How can an antibody grip a surface that is part helix and part β-strand, with acidic side chains, aromatic rings and backbone polar groups all close together? That is the problem posed by this site on PurS, a subunit of phosphoribosylformylglycinamidine synthase from Synechocystis sp. All structures and binding outcomes here come from computation, not measurement.

Target sequence: MADSPVRPSMSHSYHCRIYVTLRPSVLDPAGTAVQSGLQQLGYDGVSQVRIGKYIELTLEAPDEATASQQLDTMCDQLLANTVIENYCFEITALEGAVTP

Starting antibody Fv: VH: EVQLVESGGGLVQPGGSLRLSCAASGFSFYLYTMNWVRQAPGKGLEWVGEIKYKARSYTTHYAESVKGRFTISRDDSKNSLYLQMNSLKTEDTAVYYCARELNPYVRTTDEDERDDPWGQGTTVTVSS VL: DIVMTQTPLSLSVTPGQPASISCKSSQSLEWMPGIYLLNWVLQKPGQSPQRLIYEASNRDSGVPDRFSGSGSGTDFTLKISRVEAEDVGVYYCMQYLDPMTFGQGTKLEIK

Computed backbone of the complex, before any changes:
Amino acid sequence: MADSPVRPSMSHSYHCRIYVTLRPSVLDPAGTAVQSGLQQLGYDGVSQVRIGKYIELTLEAPDEATASQQLDTMCDQLLANTVIENYCFEITALEGAVTP
Amino acid sequence: EVQLVESGGGLVQPGGSLRLSCAASGFSFYLYTMNWVRQAPGKGLEWVGEIKYKARSYTTHYAESVKGRFTISRDDSKNSLYLQMNSLKTEDTAVYYCARELNPYVRTTDEDERDDPWGQGTTVTVSS
Amino acid sequence: DIVMTQTPLSLSVTPGQPASISCKSSQSLEWMPGIYLLNWVLQKPGQSPQRLIYEASNRDSGVPDRFSGSGSGTDFTLKISRVEAEDVGVYYCMQYLDPMTFGQGTKLEIK
């Protein structure tokens, strides 16, 4: 039987969107290759192609500030290479995440 | 009410010491790099130093003019920022402000987390 | 350190006329695409500084819409469409990509 116990108090679910890009000073060979390919296809007005990562995840935390701190740590530790990349993220509380 | 309140300024002779405090309220203090900024009489704003937050290992950096003489610290449990000033010079005479740096890693819609409070500052006068 | 260069350093404007202040940085202030870590700050006479614009182009709450910020990369501009007497003071651009640095300031006066 799934018990109906007292759950740990006040935990909320957050949808996290993480954007990771190379710093502007870092060369982007993949971006350059895409730019060249588009120009060869006739799109001569294309320049400055940059390629990054978009990551989504769900995070359980007691509040948005704590979720933000945890997500920042996860990005610094794993999701981004902070030597050559910058990142930012958005956190949105999921519907029904707040329980009385 | 997002607020920063500086205190601890005063009159001191060259070679003396002072400790400034900054009390923060109304925002998640532990998520932000904090800065000390000063303004000498009749002059522009001058950065003094910074202390990063826990996720950035509380790393500190200082303007060359104060390096080795000033020490920045923080206490996240008290929402407080400190500036220990030693070996004070007449050139250190200024109004000292604490300033919150926006966190470039976080995109938030919470106005309190994007507000930019400035206090009245605290005046340090180094004179013989 | 990133050097911030403001021009002009002083500006005298007839009320109701536009004003424009330029700020140039010694390197790009881009953090993420379209996000530049540059603020505009006003210090009115006898008062503490107050931020007007954050991330180059976003007005802070309570800042009149006659103030606008624009620019990208290393070149940024603050415009006041119609200067009013209450706009007098010193305007600073500042960046926080590297250790925080300020421009020299632009003093705005009414003539």

Binder residues carry H: or L: for the heavy or light chain, each numbered sequentially, and target residues have no prefix. At the start, CDR-H1 and CDR-H2 meet the helix at A65, Q69 and D72. CDR-H3 runs along the strand from Y87 to E90, while CDR-L1 covers Y19, T21, P24 and N86 to C88.

What do H:S28->Y and L:P33->S do together? The mutant scores about level with the start, which remains the current lead. The tyrosine rests against A65, which serine only grazes, but the light chain gives up the proline's contact with T21. Gains and losses may cancel.

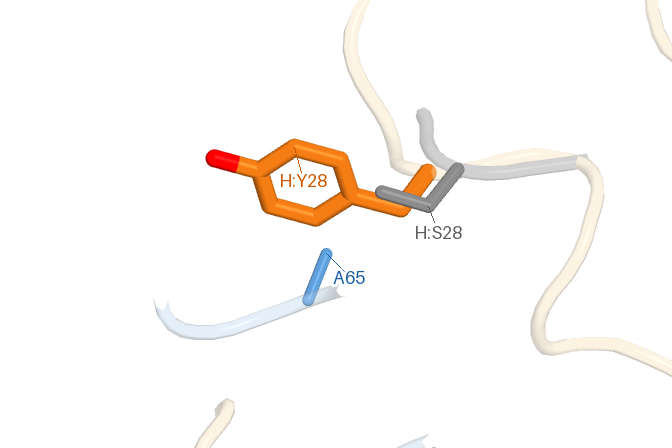
H:S28->Y beside A65, with the old side chain gray, the new one orange and target residues blue. Only one of the repeated predictions is pictured each time, with dashes for its possible hydrogen bonds; a bond that most other predictions lack is treated as absent in the text.

How does the design fare with H:Y105->H and L:W31->F? It is predicted to bind far better, and both substitutions are carried forward. Histidine keeps the tyrosine's packing on Y87 and its backbone pairing with F89, and adds a hydrogen bond to the Y87 backbone. Phenylalanine keeps both contacts with N86 but lacks the tryptophan's bond to that same backbone. The compact, polar imidazole may suit the strand, though neither substitution can be credited alone.

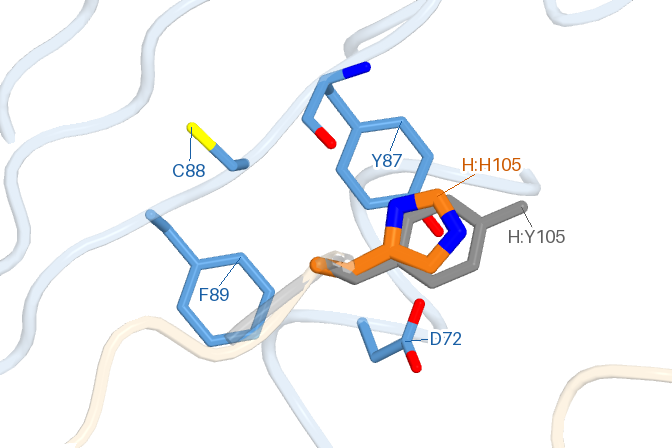
H:Y105->H with D72, Y87, C88 and F89.

Does H:T108->N make a difference? Predicted binding is essentially unchanged, and the substitution is not kept. Threonine in this CDR-H3 position only brushes E64, whereas asparagine lies against E90 and hydrogen-bonds to the I91 backbone. The bond may merely repay the cost of shedding water.

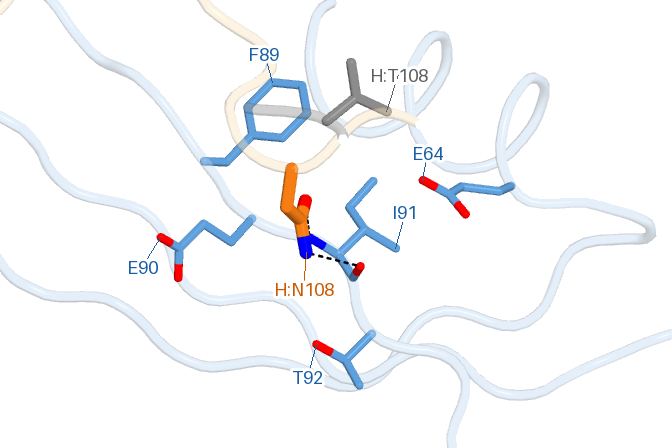
H:T108->N near E64, E90 and I91.

What follows from H:H105->L? This mutant scores far below the current lead. It cannot be placed reliably on the target, so its contacts are unknown. Leucine has neither the flat ring nor the hydrogen-bonding side chain that histidine and tyrosine share, which suggests that one or both matter beside Y87.

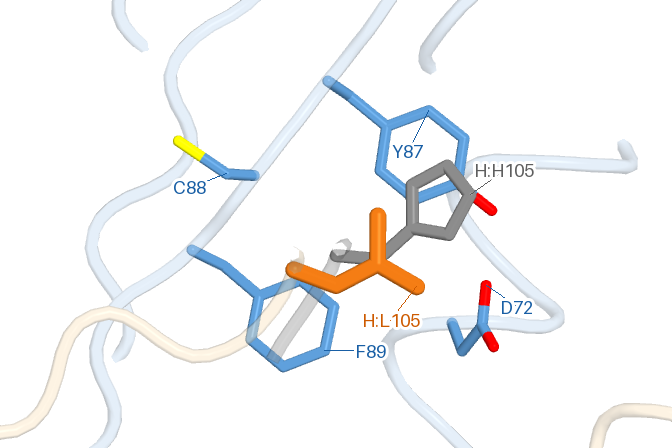
H:H105->L among D72, Y87, C88 and F89.

What about H:R56->I with L:M32->E? The pair is predicted to bind far worse, and no dependable complex emerges. Isoleucine cannot reproduce the arginine's salt bridge to D72 or its hydrogen bond to Y87. Glutamate brings a charge to where methionine nestles among Y19, T21 and N86 to C88. Either change could be responsible.

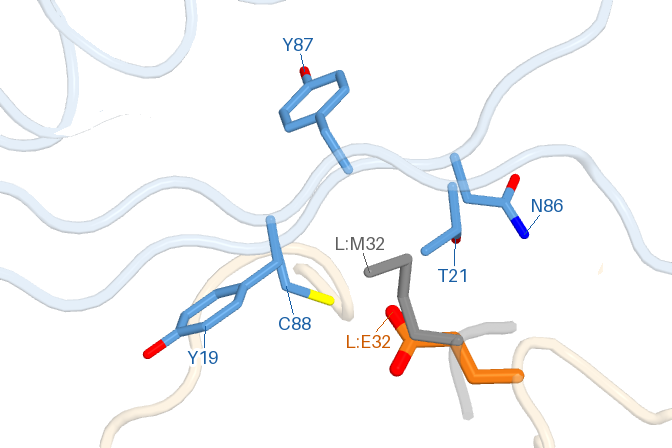
L:M32->E with Y19, T21, N86, Y87 and C88.

Where do H:A55->H and H:V106->I leave the design? It scores about the same, so the current lead stands. Alanine scarcely reaches the helix, while histidine contacts D72, T73 and D76 and hydrogen-bonds to T73. Isoleucine meets S68 and F89 just as valine does. The fuller contact brings no evident reward.

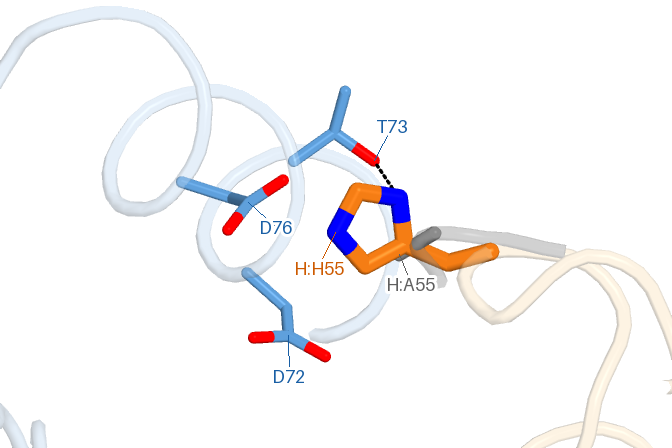
H:A55->H facing D72, T73 and D76.

How do H:T109->M and L:F31->N turn out? They score far below the current lead, with no trustworthy bound arrangement. H:T109 has no lasting target contact, whereas L:F31 lies against N86. Losing that aromatic surface is the likelier cause, although the methionine cannot be cleared.

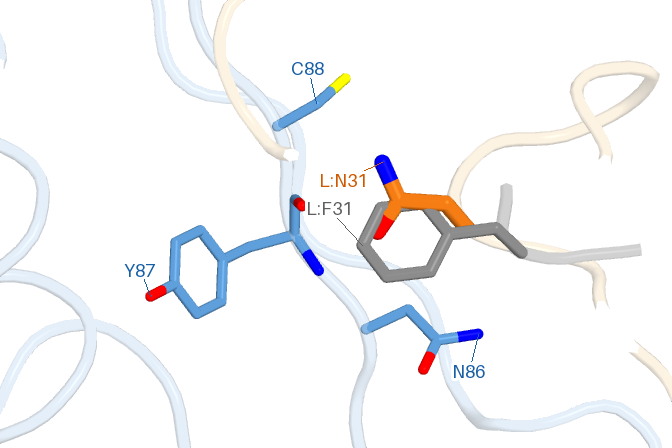
L:F31->N beside N86, Y87 and C88.

What is the effect of H:L31->V? The result is roughly a tie, and leucine stays. The shorter valine keeps A65 but lets go of S68 and Q69. Its neighbor H:Y30 gains hydrogen bonds to D63 and T66, perhaps in compensation.

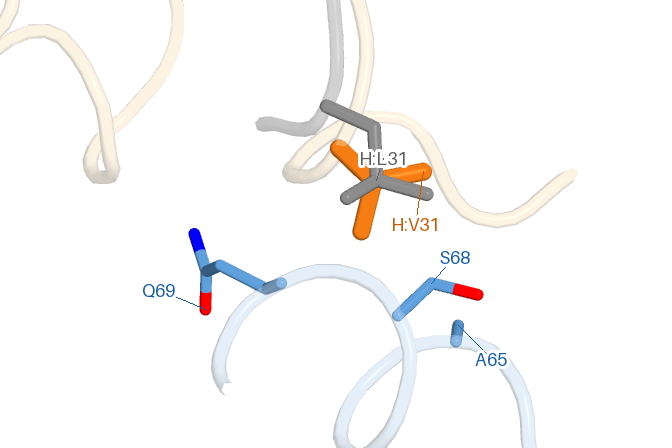
H:L31->V with A65, S68 and Q69.

What comes of H:S28->L plus L:E30->I? The mutant is predicted to bind worse. Leucine, like serine, hardly reaches A65, while isoleucine turns a glancing contact with P24 into real packing. Elsewhere, CDR-H2 gains contacts with T73 and D76, but H:Y30 and H:L31 both lose A65, and H:L31 also loses S68. That loosening of CDR-H1 may outweigh the gains.

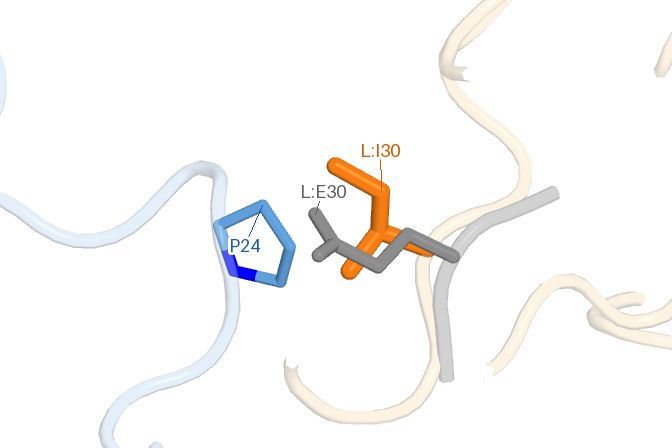
L:E30->I next to P24.

Does H:A55->Q shift the prediction? It scores on a par with the current lead and is set aside. Glutamine reaches further than alanine, touching D72 and T73 and hydrogen-bonding to the latter. Immobilizing a long, flexible side chain may offset the benefit.

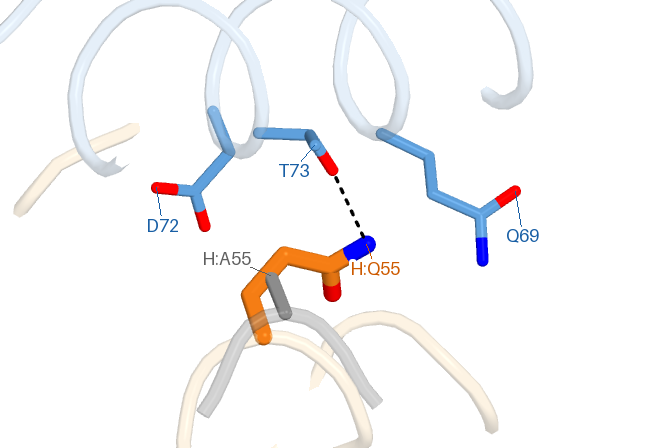
H:A55->Q near Q69, D72 and T73.

How does H:A55->T with L:P99->L compare? It scores above the current lead and takes its place. Threonine settles against D72 and D76 and hydrogen-bonds to T73, while neither proline nor leucine in CDR-L3 holds a steady target contact. Histidine and glutamine also bond to T73, so that bond alone is an unlikely explanation. Threonine's compactness may help, or the leucine may act indirectly.

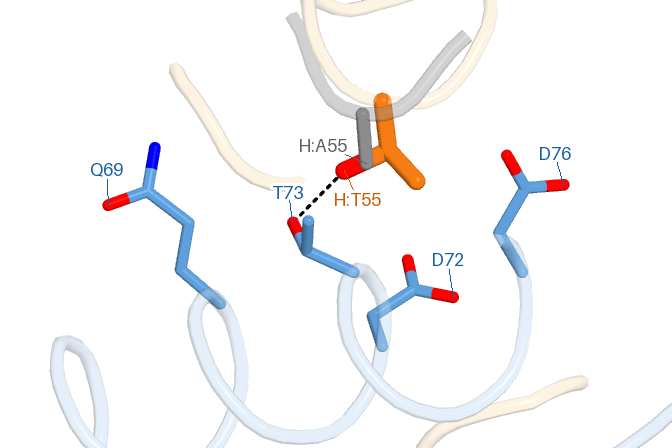
H:A55->T with Q69, D72, T73 and D76.

What happens when H:Y30->F joins H:T108->N? Little changes in predicted binding, and neither is adopted here. Phenylalanine retains the tyrosine's contacts with A65 and Q69 and adds T66, and asparagine again reaches E90 and the I91 backbone. However, H:T55 trades packing on D76 for T73, and H:D110 gains a backbone hydrogen bond to E64 while bringing two negative charges close, a possible cost.

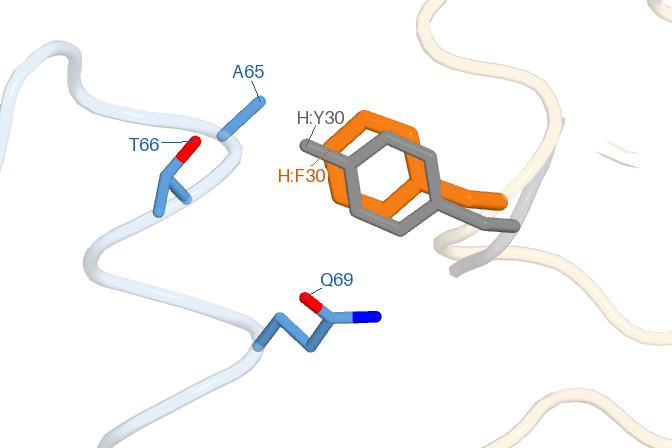
H:Y30->F beside A65, T66 and Q69.

And H:Y30->F with H:Y53->T? This mutant also scores about even, leaving the current lead in place. Phenylalanine preserves the contacts with A65 and Q69, but threonine forfeits the hydrogen bond from H:Y53 to D72. Among other shifts, H:R56 loses a salt bridge to D76 and H:T108 gains E90 and I91, so the effects may balance.

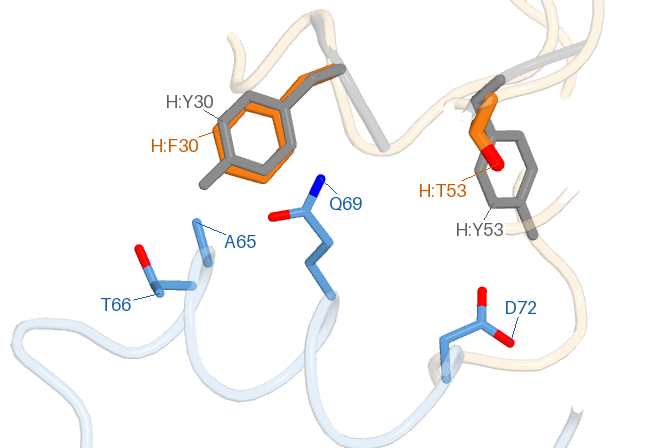
H:Y30->F and H:Y53->T with A65, T66, Q69 and D72.

What does H:Y30->F do alone? It is predicted to bind slightly better and becomes the current lead. Both rings lie on A65 and Q69, so the contacts do not explain the gain. Dropping the hydroxyl may ease the removal of water, a small advantage that the paired mutants could mask.

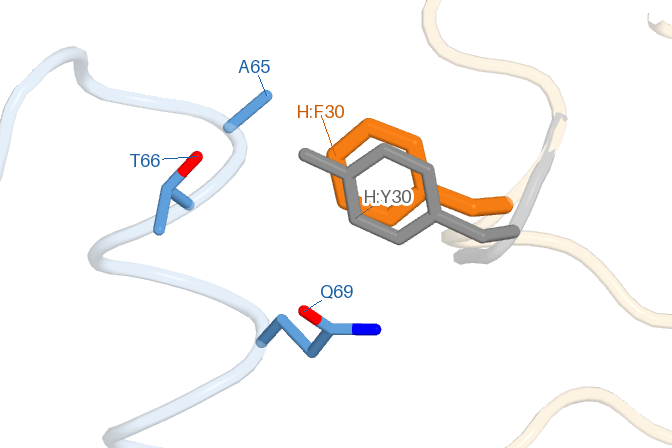
H:Y30->F on its own, near A65, T66 and Q69.

How is L:M32->L received? It scores below the current lead. Leucine holds T21 and N86 to C88 but loses Y19. Both side chains are hydrophobic, so methionine's longer, unbranched reach is probably what suits this patch.

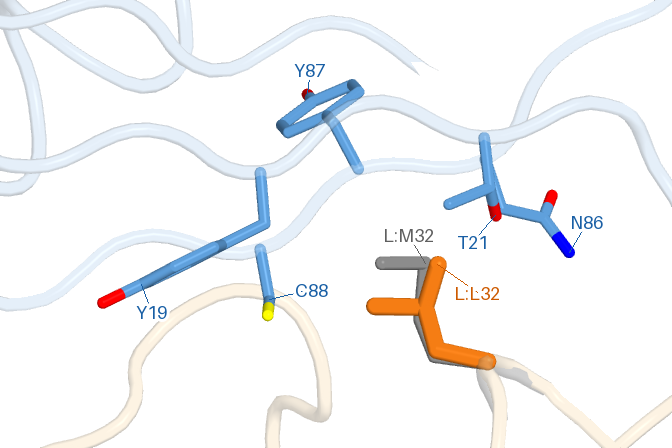
L:M32->L among Y19, T21, N86, Y87 and C88.

Does H:V106->I matter by itself? The two designs score much alike, and valine is retained. Either residue rests on S68 and F89, and the extra carbon finds no new partner.

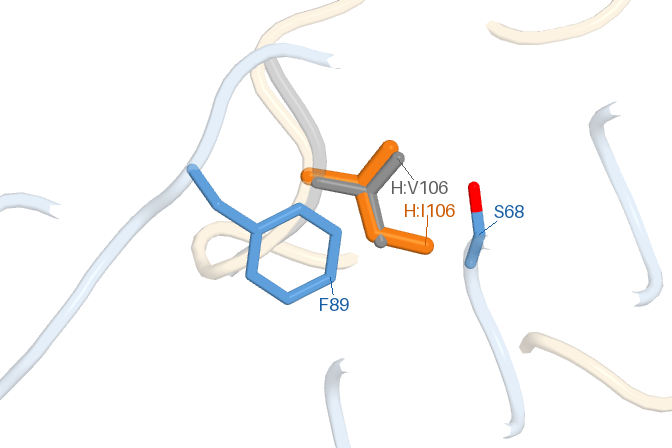
H:V106->I with S68 and F89.

What results from the reversions H:F30->Y and H:T55->A? The mutant is predicted to bind worse. Tyrosine adds a hydrogen bond to the A65 backbone, but alanine loses T73 and D76. Although H:N103 gains a bond to D72, H:R56 loses both salt bridges and approaches the positive R23. Since the ring swap alone has only a slight effect, threonine plausibly helps hold CDR-H2 on the helix.

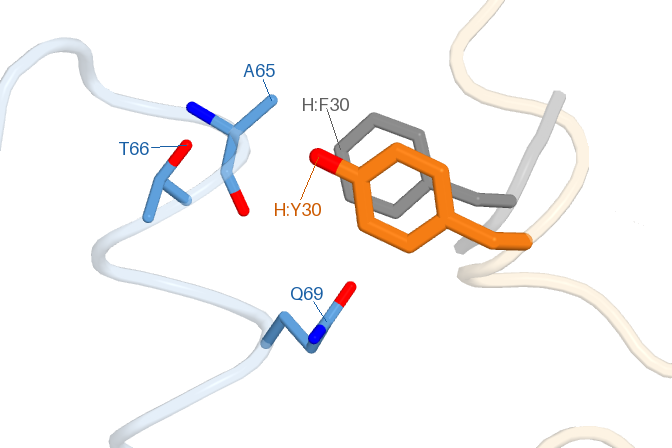
H:F30->Y beside A65, T66 and Q69.

The best design overall carries H:Y30->F, H:A55->T, H:Y105->H, L:W31->F and L:P99->L. It is predicted to bind far better than the start, and its interface is modelled with confidence.

Final sequence: VH: EVQLVESGGGLVQPGGSLRLSCAASGFSFFLYTMNWVRQAPGKGLEWVGEIKYKTRSYTTHYAESVKGRFTISRDDSKNSLYLQMNSLKTEDTAVYYCARELNPHVRTTDEDERDDPWGQGTTVTVSS VL: DIVMTQTPLSLSVTPGQPASISCKSSQSLEFMPGIYLLNWVLQKPGQSPQRLIYEASNRDSGVPDRFSGSGSGTDFTLKISRVEAEDVGVYYCMQYLDLMTFGQGTKLEIK

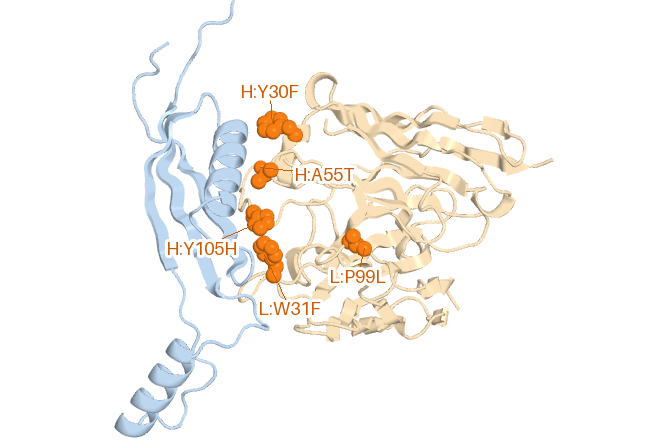
The final complex, with the target pale blue, the binder pale orange and side chains that differ from the start as orange spheres.

Along the target's strand, the predictions favor backbone pairing with F89 through H:H105 and H:R107, with a polar ring at H:105 beside Y87 and either valine or isoleucine at H:106. In CDR-L1 they favor an aromatic residue at L:31 against N86 and a long, flexible, hydrophobic methionine at L:32 that reaches Y19. On the helix, they favor phenylalanine at H:30 and an aliphatic residue at H:31 over A65, compact threonine at H:55 by T73, and arginine at H:56 to pair with D72 and D76.

They argue against leucine at H:105 or L:32. Less certainly, because the evidence comes from paired substitutions, they also disfavor a negative charge at L:32, a small polar residue at L:31, loss of the arginine at H:56, and branched hydrophobic residues at H:28 and L:30 together. Extra hydrogen bonds at the rim, as from H:108, do not by themselves improve predicted binding.